Nanobody substitutions against a bacterial DUF2237 domain-containing protein

Our target was a bacterial DUF2237 domain-containing protein, with this sequence: MADRNVLGGPLDPCGTEPLTGFYRDGCCSTGPQDLGRHTICGVVTAEFLAHQRSIGNDLSTPMPAYRFPGLVPGDRWCVTALNWLRAHEDGHACPVVLASTHEATLESVPLEVLRQYAVDVPDDLTDL

Our starting nanobody, numbered sequentially along the chain, was this: ELQLVESGGGLVQAGGSLTVSCAASGFISSDQVMGWSRQAPGKERELVAAILGNKYTYYADTVKGRFTISRDNAKNTLYLQMNSLKPEDTAMYYCAAKKTTNVPVVDPDDLYWGQGTQVTVSG

The two are predicted to dock like this:
Amino acid sequence: MADRNVLGGPLDPCGTEPLTGFYRDGCCSTGPQDLGRHTICGVVTAEFLAHQRSIGNDLSTPMPAYRFPGLVPGDRWCVTALNWLRAHEDGHACPVVLASTHEATLESVPLEVLRQYAVDVPDDLTDL
Amino acid sequence: ELQLVESGGGLVQAGGSLTVSCAASGFISSDQVMGWSRQAPGKERELVAAILGNKYTYYADTVKGRFTISRDNAKNTLYLQMNSLKPEDTAMYYCAAKKTTNVPVVDPDDLYWGQGTQVTVSG
């Protein structure tokens, strides 16, 4: 992949079960038609899902016509940067995988904010 | 059915300003994403700016600091204020919105598009 993550490295896959990404390729890549900027690899929580539903972004109900399976807590999904930012400001953001979060996210969300929710830690803090 | 109609395009000198508008007929939730894309001759369409509600905005690096997206939910209208225009900004400008209010959309085809308004920057 030519795309880079928010840490400056190659963009890692986010997840395939469920199969995520704006292009349904498992990666949080983006492009000219991605109005929502599906660039944050989130590990969704019950709290995040409930918040998203409350603002009109129901992530729990399957939508087969859109190749969207509905999410359960623990799923990895390429969530939209602006909806994630709103969740952060409302106190309900989900954890993120920085290595799988596209660098374009930094146009809307500072790295220091994303770091507060990172599940992929530096070498001295161990596991992803 | 949502329809989007852009207006306000025209010819402007380099360094000038222009506001384009997008009137929506039909219901748009204030919590839906709307945005502007542009397409220059022979080029692919590119996302210029997007807005969620009235607060959370995105701008492409090529326009950041010069363009301002805003939205008047009472008038159901989206705006793009374009300042310090350059010949490179010459393009057809398209308004976009999501087709559904509660779809957690990752499908490229889930957008309504307007027909576009031409902005031409001379000089």
């Amino acid at each position: 992949m030519a795309d880079r993550n928010v840490l400056g490295g190659p963009l890692d896959p986010c997840g395939t079960e469920p199969l995520t990404g704006f292009y349904r390729d498992g990666c949080c890549s983006t492009g000219p038609q991605d109005l929502g900027r599906h660039t944050i690899c989130g590990v969704v929580t019950a709290e995040f899902l409930a918040h998203q539903r409350s603002i009109g972004n129901d992530l729990s109900t399957p939508m087969p016509a859109y190749r969207f399976p509905g999410l359960v807590p623990g799923d990895r999904w390429c969530v939209t940067a602006l909806n994630w930012l709103r969740a952060h400001e409302d106190g309900h953001a989900c954890p993120v995988v920085l290595a799988s979060t596209h660098e374009a996210t930094l146009e809307s969300v500072p790295l220091e904010v994303l770091r507060q929710y990172a599940v992929d830690v530096p070498d001295d803090l161990t596991d992803l | 059915e949502l329809q989007l109609v852009e207006s306000g395009g025209g010819l402007v000198q380099a360094g000038g300003s222009l506001t384009v508008s997008c009137a929506a007929s039909g219901f748009i939730s204030s919590d839906q994403v709307m945005g502007w894309s542009r397409q220059a001759p022979g080029k692919e369409r590119e996302l210029v700016a997007a807005i969620l509600g009235n607060k959370y905005t995105y701008y492409a690096d090529t326009v950041k600091g010069r363009f301002t997206i805003s939205r008047d939910n009472a008038k159901n209208t989206l705006y793009l204020q374009m300042n310090s225009l350059k010949p490179e900004d010459t393009a057809m400008y398209y308004c976009a919105a999501k087709k559904t209010t509660n779809v957690p959309v990752v499908d490229p085809d889930d957008l309504y598009w307007g027909q576009g308004t031409q902005v031409t920057v001379s000089g």

Every structure and binding effect here was computed, not measured.

The first design was p.Asp31Tyr, in the binder's CDR1, where the aspartate formed a salt bridge with target Arg86. For this variant, the predicted strength of binding shrank, so the starting sequence remained the reference, our best design so far. The variant could not be placed reliably on the target, so we could only suspect that losing the charge pair or adding bulk was responsible.

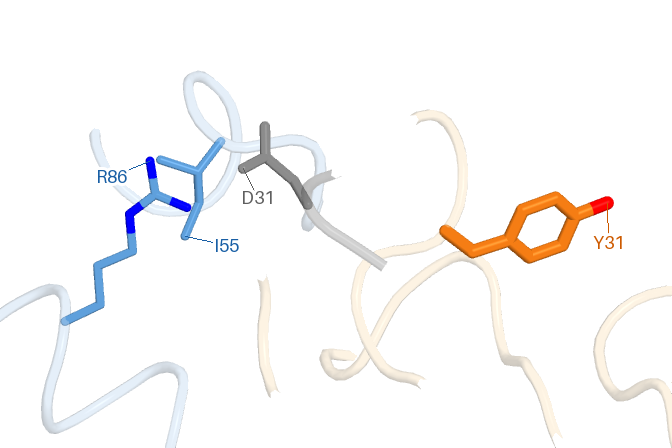
The p.Asp31Tyr variant laid onto the reference pose near target Ile55 and Arg86, with the old side chain gray, the new one orange and target residues blue. Only one of the repeated predictions is pictured each time, with dashes for its possible hydrogen bonds; the text follows the consensus of the predictions, so the two can differ.

Next came p.Asp107Asn, in CDR3, where the aspartate only grazed target Phe22. Predicted target engagement was comparable to that of the reference, which stayed in place. The asparagine grazed the same ring, and binder Asp31 picked up a contact with target Ile55. The charge at position 107 apparently mattered little.

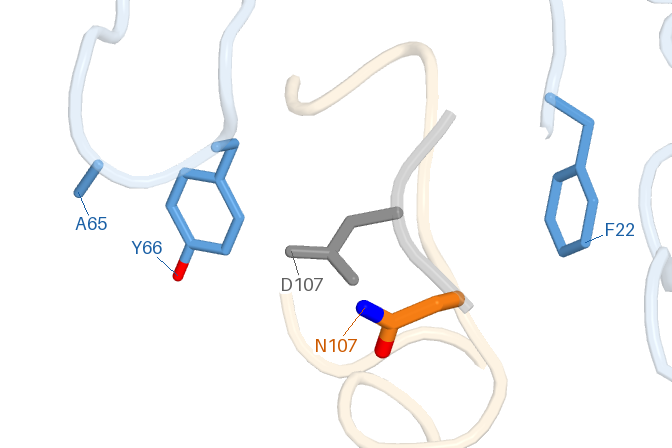
The p.Asp107Asn substitution with target Phe22, Ala65 and Tyr66.

In CDR2, p.Tyr56Ile replaced a tyrosine that lay against Leu82, Leu85, Arg86 and Glu89 on a target helix. For predicted binding, the substitution was harmful, and it was dropped. No trustworthy pose emerged, but a short, branched side chain plausibly could not cover the helix as the ring had.

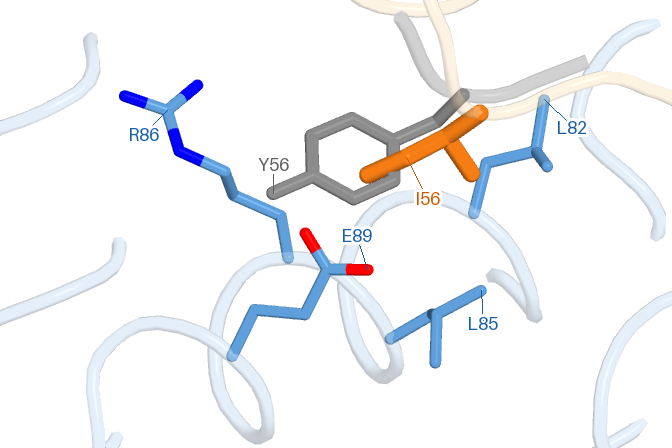
The p.Tyr56Ile substitution with target Leu82, Leu85, Arg86 and Glu89.

In CDR3, p.Pro104Asp replaced a proline that rested against target Leu59 and Phe68. Once it was introduced, the nanobody became a far tighter predicted binder, and this design became the reference. The aspartate hydrogen-bonded to target Asn57, Thr80 and Asn83 and to the backbone of Thr80. It also touched target Leu59 and Val79, while its own backbone bonded to target Trp77. The likely explanation was that a carboxylate could accept hydrogen bonds from this cluster of donors, as proline's side chain could not. Releasing the proline's backbone constraint may also have helped.

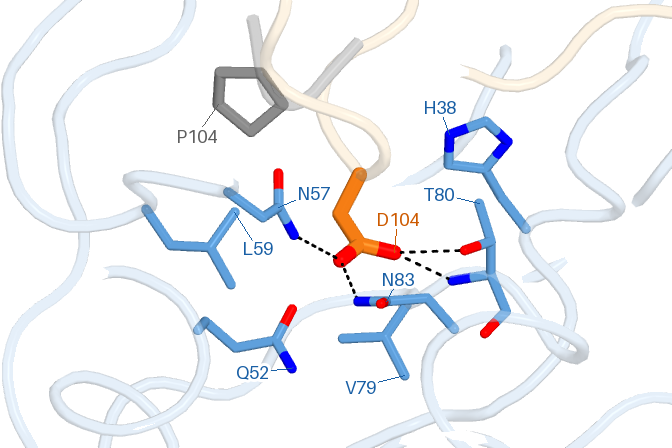
The p.Pro104Asp substitution with target residues including Asn57, Leu59, Val79, Thr80 and Asn83.

With Asp104 carried forward, p.Thr101Gln changed a CDR3 threonine that just brushed target Gly56 and Asn57. When it was modeled, the stability of the complex was essentially unaffected, and the reference stood. The glutamine made the same faint contacts, suggesting that its extra length found nothing useful to reach.

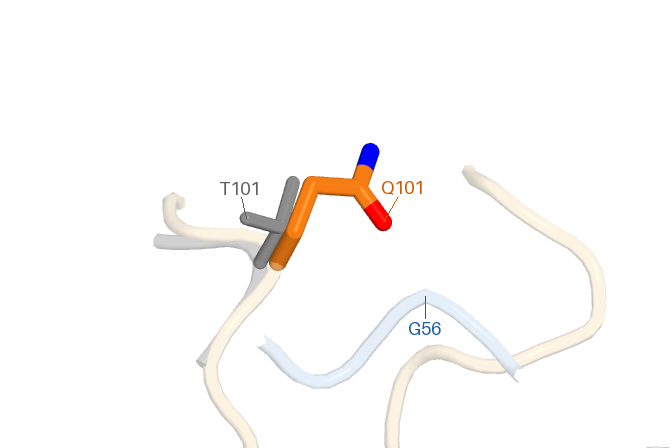
The p.Thr101Gln substitution beside target Gly56.

The p.Tyr56Gln design changed the CDR2 tyrosine, which covered target Leu82, Leu85, Arg86 and Glu89 and now also hydrogen-bonded to Glu89. Following this substitution, the target was predicted to be bound far worse than by the reference. The glutamine kept the hydrogen bond and still touched the leucines and the arginine, but binder Asp104 lost its contacts with target Trp77 and Val79. A hydrogen bond seemed unable to make up for the broad aromatic face, and the tyrosine stayed.

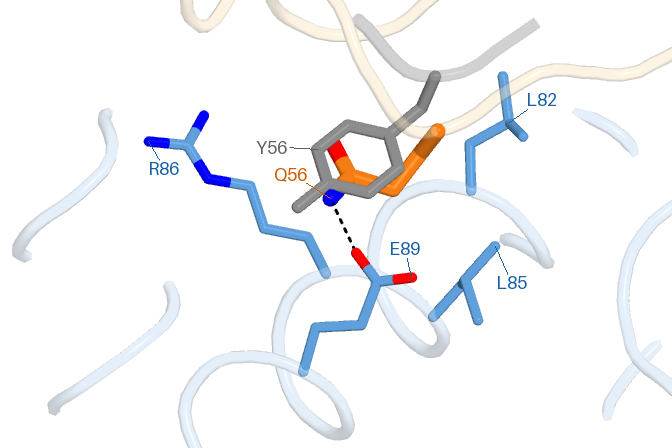
The p.Tyr56Gln substitution with target Leu82, Leu85, Arg86 and Glu89.

Then p.Asp107Gly removed a CDR3 side chain that, in the current reference, leaned on target Tyr66. The predicted strength of binding grew, and this variant became the reference. The glycine itself hardly reached target Phe22, but its surroundings shifted. Binder Val105 gained a backbone hydrogen bond to target Arg24, and binder Lys98 and Asp104 settled against target Leu35 and Asn83, respectively, although binder Val106 lost some packing. Since removing the charge with asparagine had done little in the starting sequence, glycine's backbone freedom was the likelier cause.

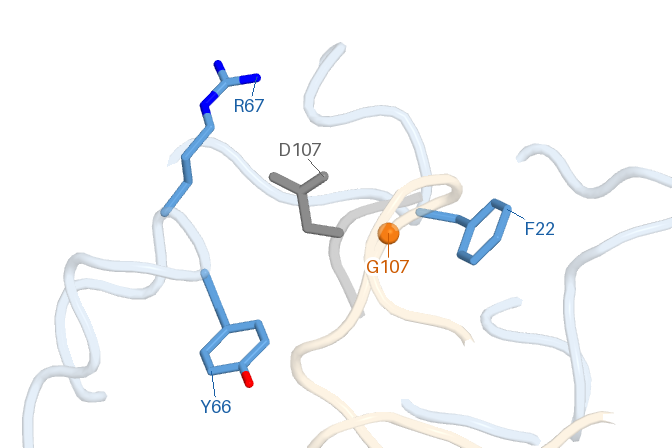
The p.Asp107Gly substitution with target Phe22, Tyr66 and Arg67.

On that background, p.Val105Trp enlarged a CDR3 valine that nestled against target Met63, Tyr66 and Phe68 and bonded through its backbone to Arg24. Predicted target engagement was reduced relative to the reference, so the valine was kept. The tryptophan gave up those partners and lay against target His38 instead. The indole was probably too large for the hydrophobic patch that held the valine.

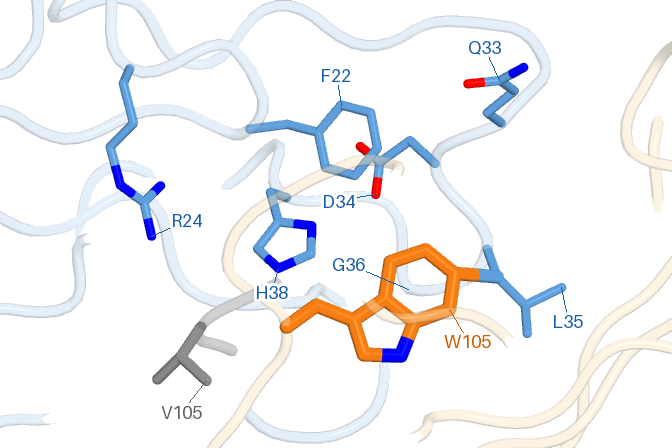
The p.Val105Trp substitution with target residues including Phe22, Arg24, Leu35 and His38.

With p.Tyr56Glu, an acid replaced the CDR2 ring that spanned target Leu82, Leu85 and Arg86 and hydrogen-bonded to Glu89. For predicted binding, this was very harmful, and it was not retained. The glutamate still touched target Leu82 and Arg86, but it lost Leu85 and brought a negative charge close to Glu89. The salt bridge from binder Lys55 to target Glu89 also disappeared. Repulsion probably compounded the loss of the ring.

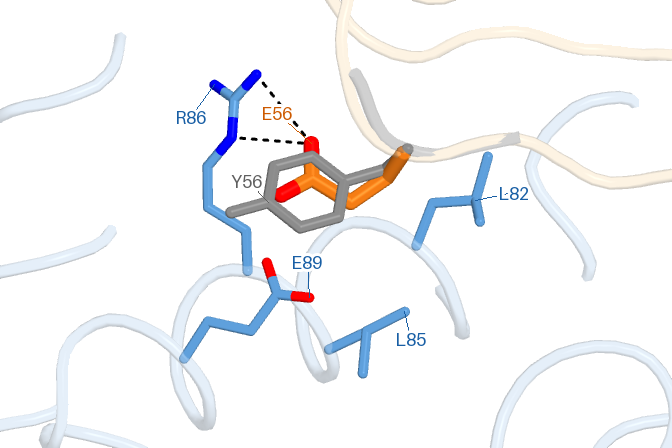
The p.Tyr56Glu substitution with target Leu82, Leu85, Arg86 and Glu89.

Next, p.Val103Thr altered a CDR3 valine that touched target Asn83 and made a backbone hydrogen bond to target Asn57. Once threonine was introduced, the nanobody became a weaker predicted binder than the reference, which was kept. The backbone bond survived, but the Asn83 contact was lost, as was a hydrogen bond from binder Tyr58 to target Arg37. Because valine and threonine have nearly the same shape, this suggested that the site preferred a methyl group to a hydroxyl.

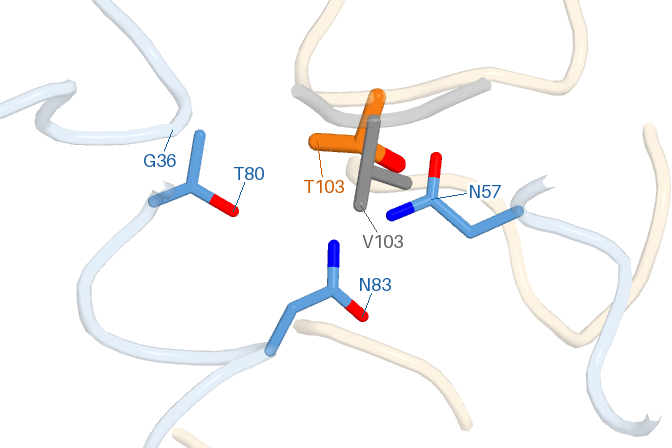
The p.Val103Thr substitution with target Gly36, Asn57, Thr80 and Asn83.

At the same position, p.Val103Tyr put a ring in place of the valine that met target Asn57 and Asn83. When it was modeled, the complex was destabilized, and the reference held. The tyrosine touched both asparagines and made backbone hydrogen bonds to target His38 and Asn57, so its contacts did not explain the decline. Crowding was one possibility, since neighboring binder Asp104 shifted its packing from target Asn83 to Thr80.

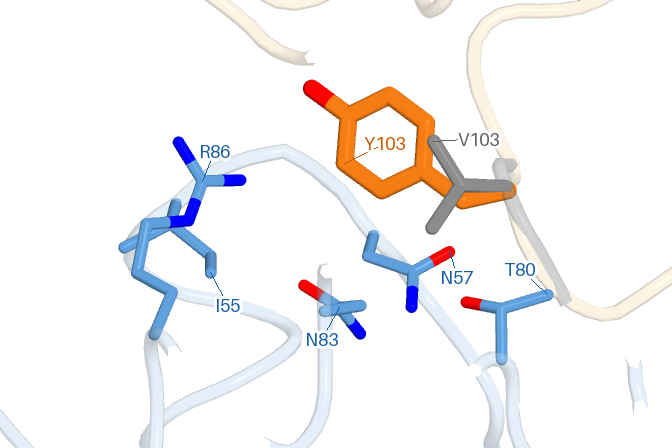
The p.Val103Tyr substitution with target Ile55, Asn57, Thr80, Asn83 and Arg86.

Further along CDR3, p.Val106Ile lengthened a valine that only skimmed target Phe22, Arg24 and His38. Following this change, the target was expected to be bound worse than by the reference, and the design was set aside. The isoleucine made firmer contact with target His38, while binder Lys98 lost touch with target Leu35. Even an extra carbon may have nudged the loop out of its preferred position.

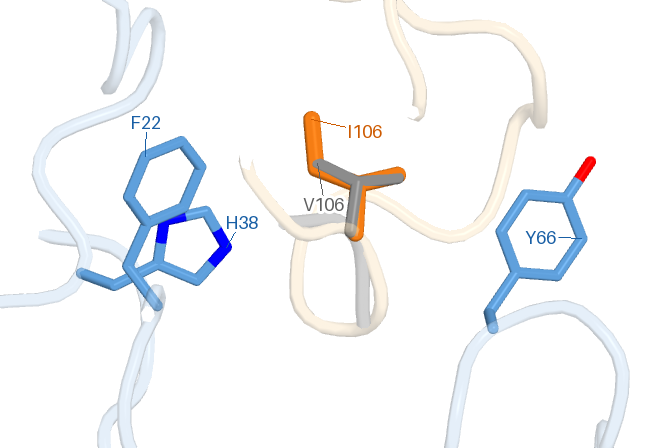
The p.Val106Ile substitution with target Phe22, His38 and Tyr66.

Over in CDR1, p.Val33Tyr replaced a valine whose only partner was target Leu35. For this variant, the predicted strength of binding grew greatly, making it the reference. The tyrosine kept that contact and extended across target Gly36, Thr80 and Leu82, hydrogen-bonding to Thr80 and to the backbone of Leu82 and Asn83. The ring apparently filled space that valine left empty and delivered its hydroxyl to the start of the target helix. The gain came despite the loss of the salt bridge between binder Asp31 and target Arg86.

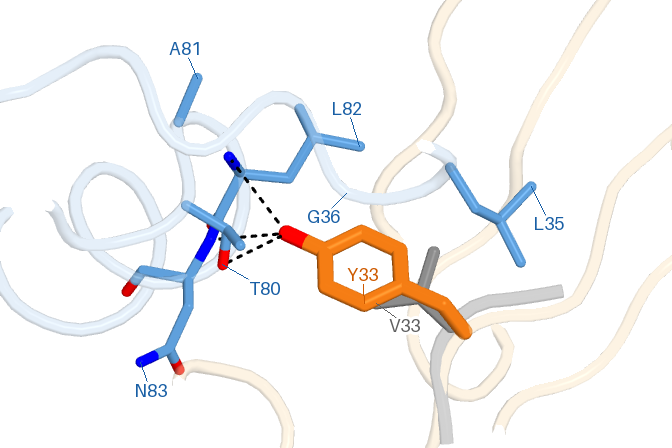
The p.Val33Tyr substitution with target Leu35, Gly36, Thr80, Ala81, Leu82 and Asn83.

From there, p.Tyr33Thr exchanged that CDR1 tyrosine, which reached from target Leu35 and Gly36 to Thr80, Leu82 and Asn83, for another hydroxyl-bearing residue. Predicted target engagement was sharply reduced relative to the reference, so the tyrosine remained. Like valine, threonine touched only target Leu35. A hydroxyl seemed to be of little use without the ring's length and surface.

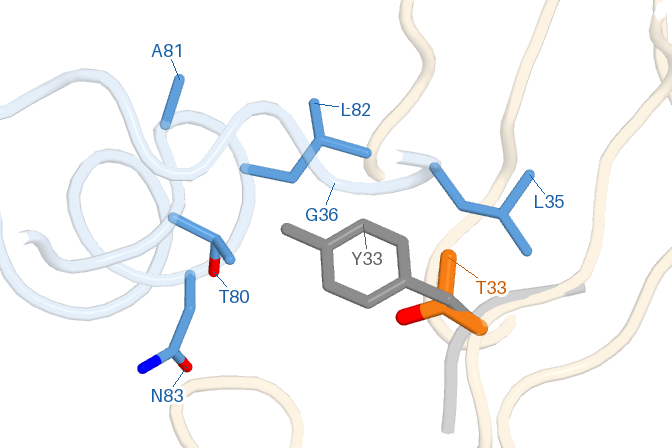
The p.Tyr33Thr substitution with target Leu35, Gly36, Thr80, Ala81, Leu82 and Asn83.

In CDR3, p.Asp110Trp replaced an aspartate that sat against target Tyr66. For predicted binding, the substitution was detrimental, and it was left behind. The tryptophan met the same tyrosine and found no new partner. Binder Asp31 regained its salt bridge, but binder Asp104 lost its backbone bond to target Trp77, and binder Val105 parted from target Met63. The added bulk may have disturbed the rest of the loop.

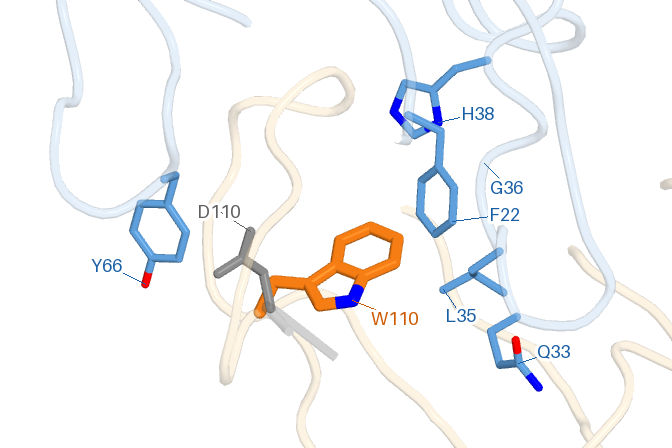
The p.Asp110Trp substitution with target residues including Phe22, Leu35, His38 and Tyr66.

The p.Val103Gly design removed the side chain of the CDR3 valine that touched target Asn83 and bonded through its backbone to Asn57. Once glycine was introduced, the nanobody became a weaker predicted binder, and the reference was unchanged. The backbone bond persisted, but the Asn83 contact vanished, and binder Asp104 lost its hydrogen bond to target Asn57. Together with the threonine and tyrosine results, this suggested that a compact, nonpolar side chain helped seat the loop.

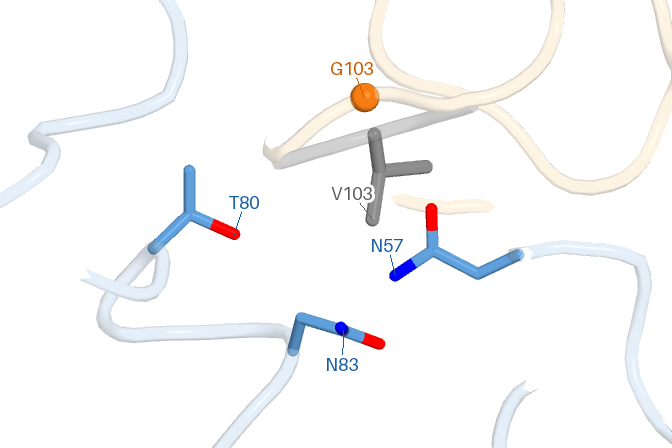
The p.Val103Gly substitution with target Asn57, Thr80 and Asn83.

The best design overall was therefore p.Val33Tyr/p.Pro104Asp/p.Asp107Gly. Its interface was modeled with confidence, and it was predicted to bind far better than the start. This was its sequence: ELQLVESGGGLVQAGGSLTVSCAASGFISSDQYMGWSRQAPGKERELVAAILGNKYTYYADTVKGRFTISRDNAKNTLYLQMNSLKPEDTAMYYCAAKKTTNVDVVGPDDLYWGQGTQVTVSG

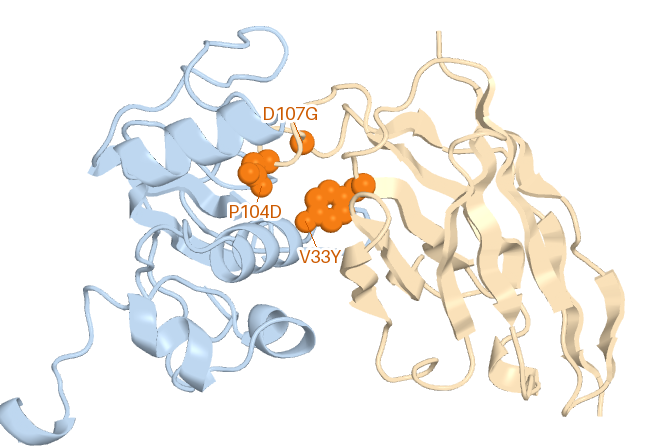
The whole final complex, with the target pale blue, the binder pale orange and the substitutions p.Val33Tyr/p.Pro104Asp/p.Asp107Gly as orange spheres.

So what did this target want from a binder? The predictions favored tyrosines at binder positions 33 and 56, the first bridging from target Leu35 to Thr80 and the start of the helix, and the second covering that helix from Leu82 to Glu89. They favored aspartate at binder position 104, accepting hydrogen bonds from target Asn57, Thr80 and Asn83. Around it, they preferred compact valines at binder positions 103, 105 and 106, with Val105 against target Met63, Tyr66 and Phe68, and a flexible glycine at binder position 107. Binder Leu47, Leu52, Tyr58, Pro108 and Leu111 also lined the modeled interface, but were never varied.

The predictions argued against giving up either tyrosine ring, placing an acid at binder position 56 beside target Glu89, or making binder position 103 polar or empty. They also disfavored the bulkier residues tried at binder positions 31, 103, 105, 106 and 110. Added size paid off in these models only at position 33, where the side chain apparently had both room to fill and hydrogen-bonding partners within reach.